Client: Which surface of the target does the binder cover?

Consultant: A mostly helical patch near the C-terminus of a HEAT repeat protein from Actinomycetes, with hydrophobic side chains bordered by charged ones. Every structure and outcome here is a computed prediction, and binding has not been measured.

Client: Here is the target: MDRQQLRDALTQSDSSVRLKAVLAAGTHPDDAALDVLVAQCSHEPDFYVRDMLTWAITRLPRDITIPAVRAELASPIPQARSQALHTLSKIRVSEAWPWIFPHMLRDDDDEVVRVAWRLAVAIVPEGAEPELADVLVSQFDRGNMEVKTSLARALASLAA

And this is the starting binder, a 93-residue miniprotein: MKLTLAIVLAIVARLAKLERRASPEDRENIELLANAVIFVYNKQKAAGGPLSREDEKQALKSFLEGLDPSSASDENVDRLLDGIERQAREVLR

Folding the sequences together gives this model.
């Protein structure tokens, strides 16, 4: 499936069609598809297609994926930011610490901030754990019970 | 009761271990307790020092009211406070 065929398939209303297209793109990686895959992350409504998008992106070389995904951390679209954080978590980009700490841990969007908390705990530099814990506890006064429980779990993981 | 950040982290880590083996009902109670510990810590920090027992109870009442007003009974507040004190004692042993 070439880049234009992928883009056309991703305009389809049927999520099964979009899912199959992204699966094909990840199975036969093509560097030229990167911008199409990243752009779709920002507005893809289906969770399973979004998860497949992340997988397909990770099939491409890190030297092109990391800069493209890093750029999405600054997107005005919350879903683009949360998907970028999720992708950075999957490819284990420890260099992302200065890109997310501390401002993304205070992101206005609850889903973005939950993903940012998980990534931060996973990549926190040795010695930075107390600073991370302090930022995390400062965020408790937000979100519903599910968001608060996500925060407590991040703190527990940090303490382990 | 004085909660330091180190004590809070020790409590939530202990509660996370207990949660892994807990029944679904007990998990919900453990999660509530972990959140309550963090809430009281932030109230203590905003006050500039340890809270009186009455201020701890008022903080926990506010916490429960924010989640579900029907859960903010004196009995539930007392049970939650006793739970926090027990966990703090356990991690200080």
């Amino acid at each position: 499936m070439d880049r234009q065929q992928l883009r056309d398939a991703l305009t389809q209303s049927d999520s099964s069609v979009r899912l199959k297209a992204v699966l094909a793109a990840g199975t036969h990686p093509d560097d030229a598809a990167l911008d199409v895959l990243v752009a779709q992350c920002s507005h893809e409504p289906d969770f399973y297609v979004r998860d497949m998008l992340t997988w397909a992106i990770t099939r491409l070389p890190r030297d092109i994926t990391i800069p493209a995904v890093r750029a999405e951390l600054a997107s005005p679209i919350p879903q683009a930011r949360s998907q970028a954080l999720h992708t950075l978590s999957k490819i284990r980009v420890s260099e992302a610490w200065p890109w997310i700490f501390p401002h993304m841990l205070r992101d206005d969007d609850d889903e973005v901030v939950r993903v940012a908390w998980r990534l931060a705990v996973a990549i926190v530099p040795e010695g930075a754990e107390p600073e991370l814990a302090d930022v995390l506890v400062s965020q408790f006064d937000r979100g519903n019970m599910e968001v608060k429980t996500s925060l407590a779990r991040a703190l527990a993981s940090l303490a382990a | 009761m004085k909660l330091t950040l180190a004590i809070v982290l020790a409590i939530v880590a202990r509660l996370a271990k207990l949660e892994r083996r807990a029944s679904p009902e007990d998990r919900e109670n453990i999660e509530l307790l972990a959140n309550a510990v963090i809430f009281v810590y932030n109230k203590q920090k905003a006050a500039g020092g340890p809270l009186s027992r009455e201020d701890e109870k008022q903080a926990l009442k506010s916490f429960l009211e924010g989640l579900d007003p029907s859960s903010a009974s004196d009995e539930n507040v007392d049970r939650l406070l006793d739970g926090i004190e027990r966990q703090a004692r356990e991690v200080l042993r």

Consultant: Binder helices 1 and 2 make most of the contacts, with some help from helix 3. All residues we discuss from P130 upward are the target's, and lower numbers are the binder's. Each mutant is compared with the template, the best design so far.

Client: What happens with A13->S, L32->E and K45->E together?

Consultant: A13 in helix 1 grazes A156 and A159. In helix 2, L32 brushes M145 and K45 forms a salt bridge with D134. The mutant shows a large predicted loss, with no reliable placement on the target. E45 could repel D134, but the edits cannot be judged separately.

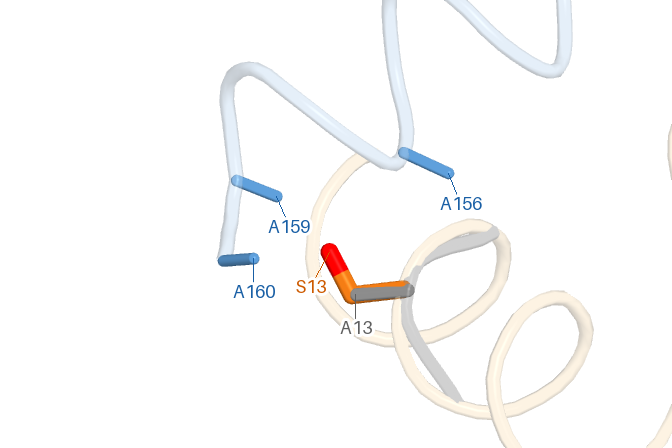
A13->S near A156, A159 and A160, overlaid on the earlier design's pose, with the old side chain gray, the new one orange and target residues blue. Here and below, any dashes link polar atoms that lie close in one sampled model; the text follows the consensus of the predictions, so the two can differ.

Client: And L67->Y?

Consultant: L67 in helix 3 rests against M145. Predicted affinity increases, so this becomes the template. Y67 keeps that contact, while binder F63 loses its contact with F140. An aromatic ring may cover methionine better, though the contacts alone don't explain the gain.

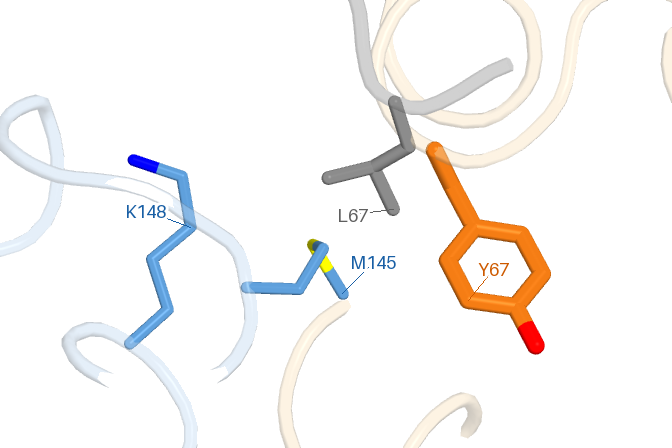
L67->Y with target M145 and K148.

Client: What about R86->E?

Consultant: R86 in helix 4 has no lasting contact with the target. The edit is predicted to be neutral, and the template stays. E86 makes no contact either, so the reversed charge is probably too remote to matter.

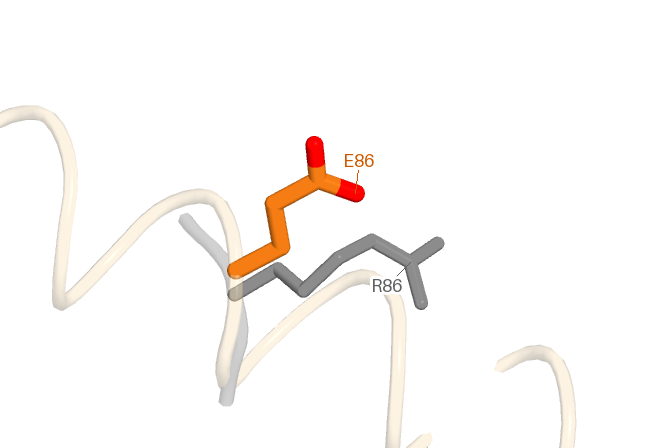
R86->E, with no target residue close enough to draw.

Client: How do A16->V, F39->Y and F63->Y fare?

Consultant: A16 in helix 1 skims A156, F39 in helix 2 lies against F140, and F63 in helix 3 now has no steady partner. Together they give a predicted loss. V16 meets A156, both tyrosines touch F140, and binder A13 gains contact with A156. However, V12 trades L155 for A152, and E31 loses both T149 and its salt bridge to R153. The added bulk may unsettle the fit.

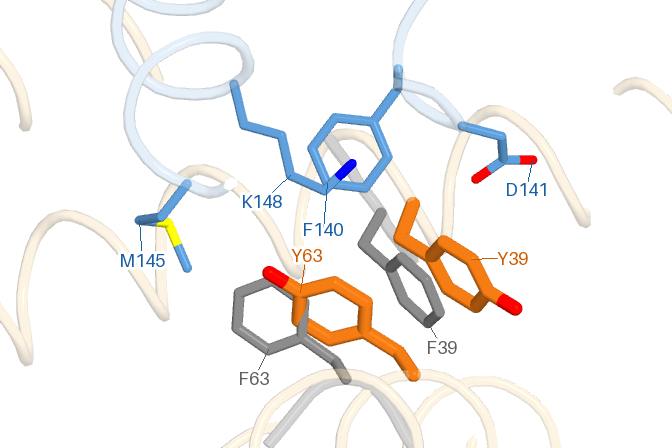
F39->Y and F63->Y beside target F140, D141, M145 and K148.

Client: Does D68->M change anything?

Consultant: D68 sits in a loop without a steady target contact. Predicted affinity is essentially unchanged. M68 finds no partner either, which likely leaves its hydrophobic side chain with nothing to contribute.

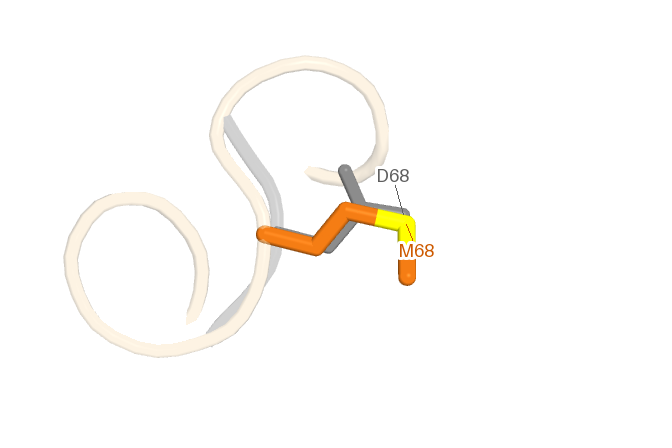
D68->M, with no target residue within drawing range.

Client: Suppose we combine A13->S, E19->D and E31->D?

Consultant: A13 lightly touches A156 and A159. E19 in helix 1 and E31 in helix 2 both pair with R153, and E31 also contacts T149. The combination is predicted to be deleterious. Both aspartates preserve those interactions, and S13 adds only a glancing contact with A160. Shorter acids may pair less comfortably, but the contacts show no clear cause.

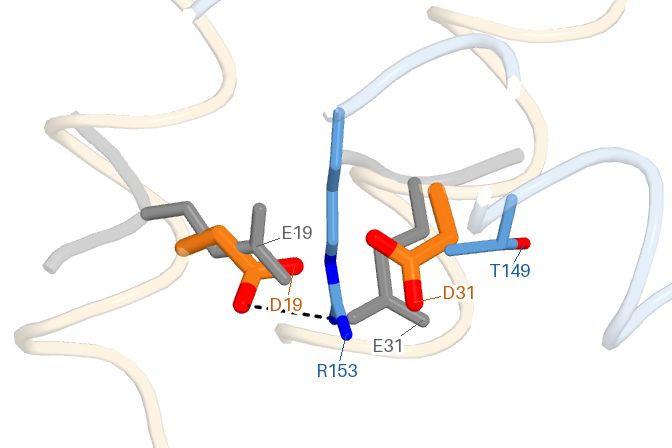
E31->D and E19->D with target T149 and R153.

Client: What of I38->V, F39->H and K45->R, all in helix 2?

Consultant: I38 nestles against F140, A152 and L155, F39 touches F140, and K45 only just reaches D134 in this template. Predicted affinity decreases sharply. V38 loses A152, H39 stays on F140, and R45 forms a salt bridge with D134. Binder N42 still touches V137, but its hydrogen bond moves from that backbone to D141. Poorer hydrophobic packing may outweigh the salt bridge.

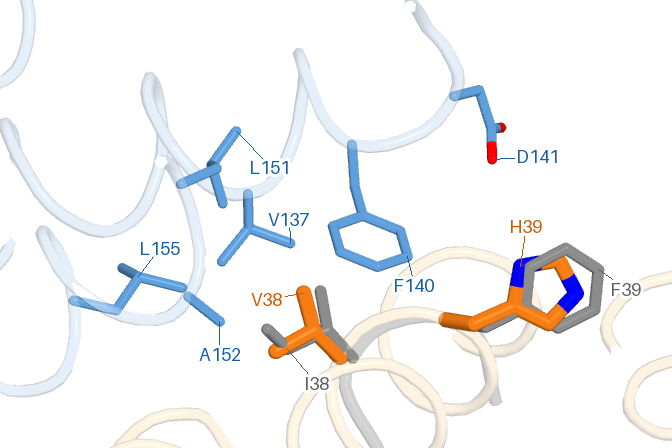
I38->V and F39->H among target V137, F140, D141, L151, A152 and L155.

Client: And I38->V alone?

Consultant: That tests the isoleucine's fit against F140, A152 and L155 directly. It gives a large predicted loss. Valine again keeps F140 and L155 but misses A152. Removing one carbon probably leaves a gap in the hydrophobic contact, and this edit could account for much of the previous mutant's loss.

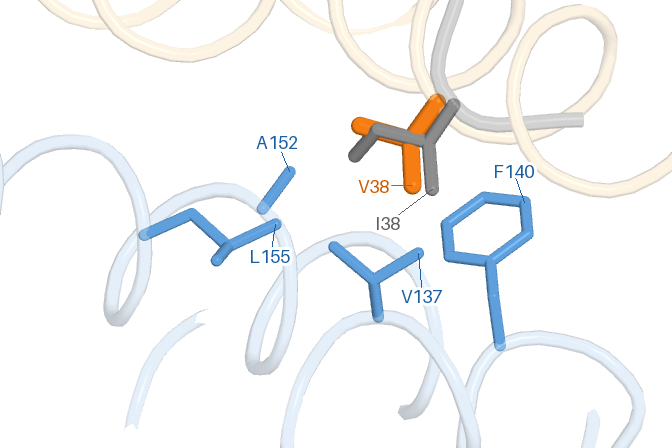
I38->V with target V137, F140, A152 and L155.

Client: How about E31->Y, Y41->W and N42->D?

Consultant: All lie in helix 2. E31 contacts T149 and R153, Y41 leans on V137, and N42 hydrogen-bonds to the V137 backbone. The mutant is predicted to be strongly deleterious, and its binding position is uncertain. Aspartate lacks asparagine's hydrogen-bond donor, and the larger rings may crowd the interface, but no single edit can be blamed.

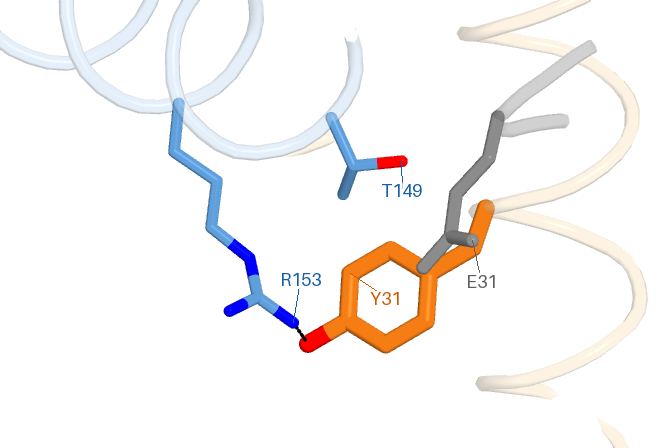
E31->Y near target T149 and R153.

Client: What do K2->E, E31->L and N35->F do?

Consultant: K2 is in a loop with no steady partner, and E31 touches T149 and pairs with R153. N35 in helix 2 contacts F140, M145 and K148 and hydrogen-bonds to T149. This is a predicted gain, and all three edits enter the template. E2 remains free of the target, and L31 keeps T149 without the salt bridge. F35 spans F140, M145, K148, T149 and A152. Hydrophobic coverage seems to repay the lost polar bonds, although this mutant cannot apportion the credit.

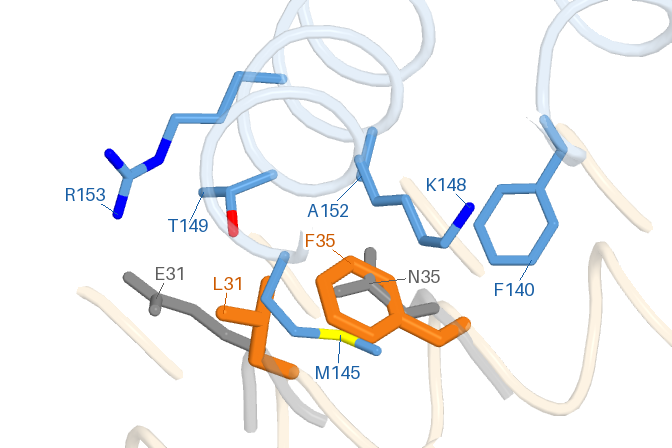
N35->F and E31->L against target F140, M145, K148, T149, A152 and R153.

Client: What if we make L9->M, F35->N and I38->Y?

Consultant: L9 in helix 1 contacts A133 and L155, F35 covers the patch just described, and I38 now touches F140 and L155. Predicted affinity decreases steeply, and no dependable pose emerges. Earlier templates dock with N35, so that reversal alone seems an incomplete explanation. Tyrosine may be too large at 38.

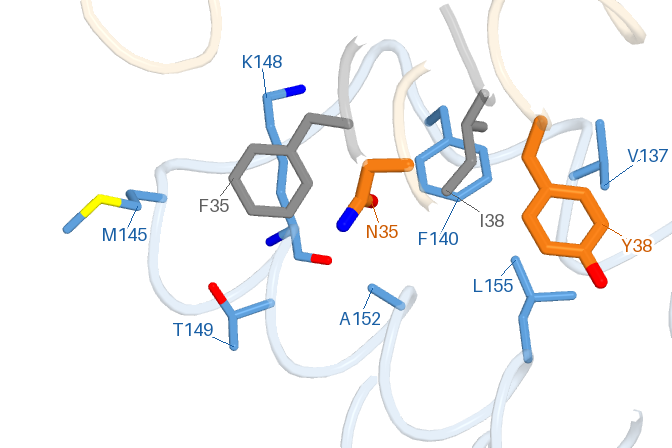
F35->N and I38->Y with target V137, F140, M145, K148, T149, A152 and L155.

Client: And L5->R, L9->Y and Y67->L?

Consultant: L5 in helix 1 lies against A133, D134 and V137, L9 against A133 and L155, and Y67 against M145. The result is a large predicted loss. R5 forms a salt bridge with D134 but leaves A133, Y9 extends to A159, and L67 keeps M145. The binder shifts: V8 and V12 meet F140 and A16 meets A152, while V12 loses A156, F35 loses F140 and I38 loses L155. Bigger side chains on helix 1 may displace helix 2, and the beneficial Y67 is gone too.

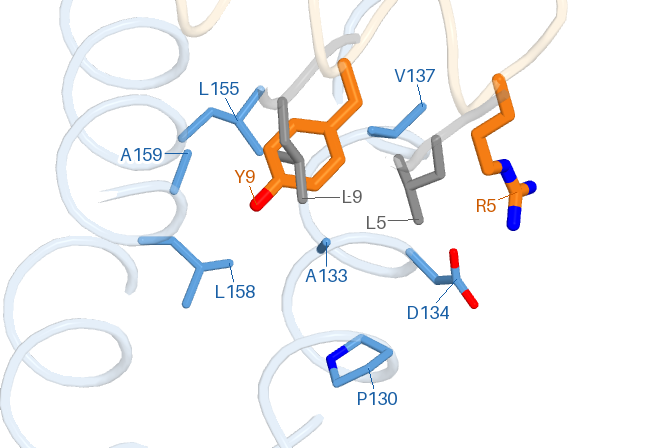
L9->Y and L5->R near target P130, A133, D134, V137, L155, L158 and A159.

Client: How do F39->V, K57->R and S71->K compare?

Consultant: F39 touches F140, while K57 in helix 3 and S71 in a loop have no steady partners. The set is predicted to be neutral, so it is not carried forward. V39 still reaches F140, and the other two make no lasting contact. Position 39 apparently manages without a ring.

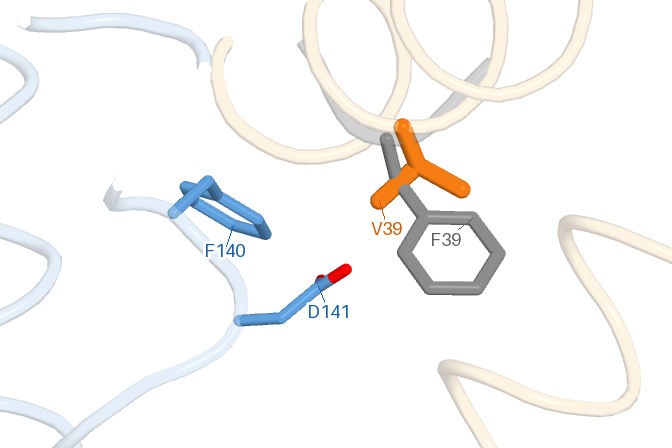
F39->V beside target F140 and D141.

Client: What about L31->F?

Consultant: L31 rests on T149. There is no appreciable predicted change, and leucine stays. F31 touches R153 as well as T149, but extra bulk here seems to add little.

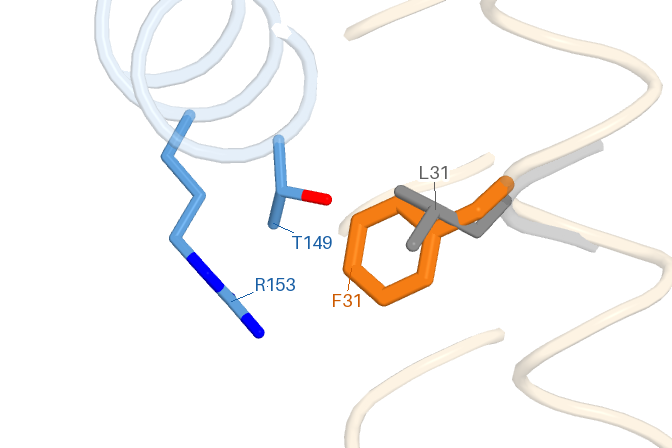
L31->F with target T149 and R153.

Client: And F35->Y?

Consultant: F35 contacts F140, M145, K148, T149 and A152. Predicted affinity decreases. Tyrosine gains a hydrogen bond to T149 and loses A152, keeping the rest. Accommodating the hydroxyl may move the ring out of its best packing position.

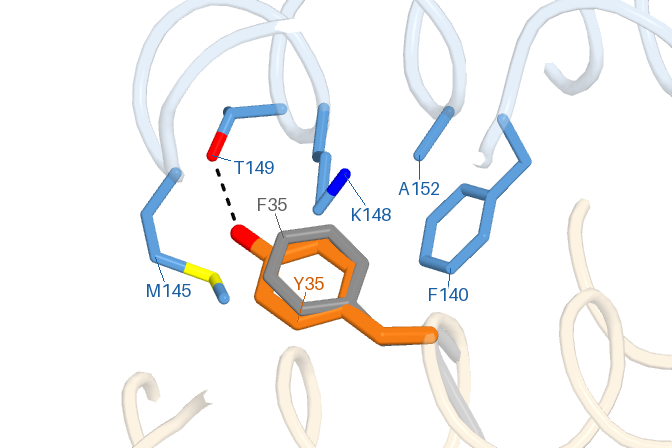
F35->Y among target F140, M145, K148, T149 and A152.

Client: Does A13->Y make a difference?

Consultant: A13 has only slight contact with A156 and A159. The edit is predicted to be neutral and is not kept. Y13 lies against A159 and A160 at the end of the target chain, where a ring may be too exposed to help.

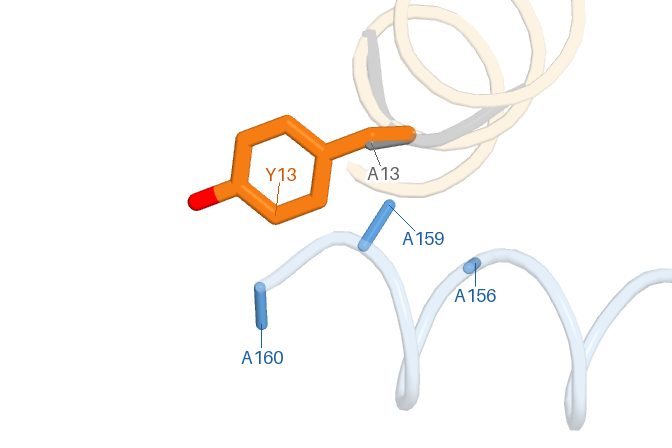
A13->Y near target A156, A159 and A160.

Client: What happens with F35->S?

Consultant: The phenylalanine stretches across F140, M145, K148, T149 and A152. Replacing it is predicted to be strongly deleterious. S35 retains only F140, and binder L5 loses contact with D134. Serine is probably too small to cover this patch.

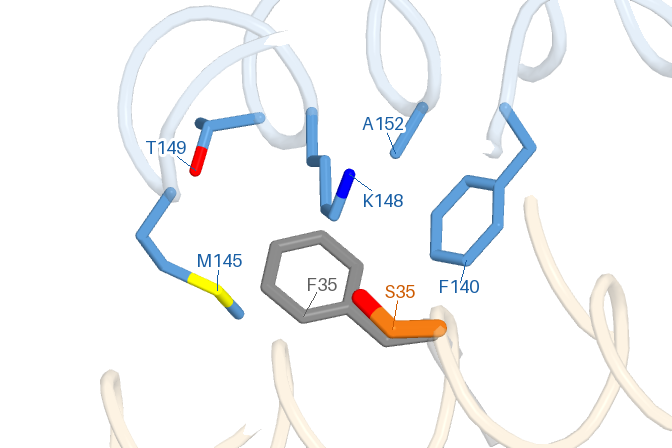
F35->S with target F140, M145, K148, T149 and A152.

Client: Which design is best overall?

Consultant: The template carrying K2->E, E31->L, N35->F and L67->Y, with a confidently modelled interface and a large predicted gain over the start. Its sequence is: MELTLAIVLAIVARLAKLERRASPEDRENILLLAFAVIFVYNKQKAAGGPLSREDEKQALKSFLEGYDPSSASDENVDRLLDGIERQAREVLR

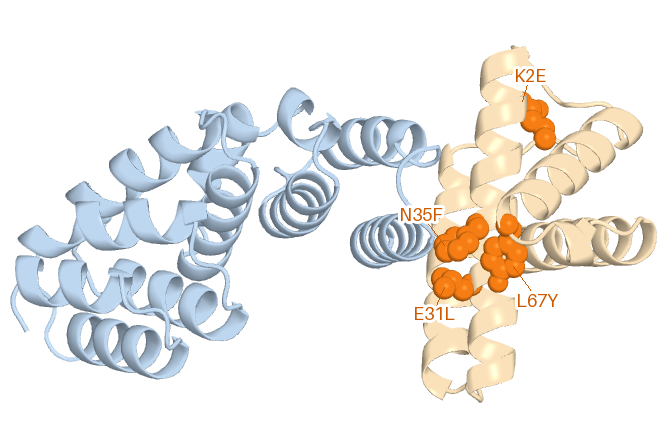
The final complex, with the target pale blue, the binder pale orange and side chains that differ from the start as orange spheres.

Client: So what does this target want from a binder?

Consultant: The predictions favor closely fitted hydrophobic side chains on helix 2 around target F140. Position 35 does best with phenylalanine, ahead of tyrosine and far ahead of serine, and position 38 prefers isoleucine to valine. On helix 3, tyrosine beats leucine at 67, against M145. Position 31 accepts leucine or phenylalanine, and 39 appears to accept valine.

The best design also keeps L5, L9 and V12 along target A133, V137, L155 and A156, with Y41 on V137 and F63 on F140. Its polar links are E19 to R153, N42 to the V137 backbone and K45 to D134. Evidence for these is weaker, since they change only in combinations or not at all.

The predictions argue against shrinking 35 or 38, and more tentatively against enlarging 5, 9 or 38 or placing acids at 42 or 45. They show no benefit from the edits away from the interface at 68 and 86, or from new polar bonds that come at the cost of hydrophobic fit.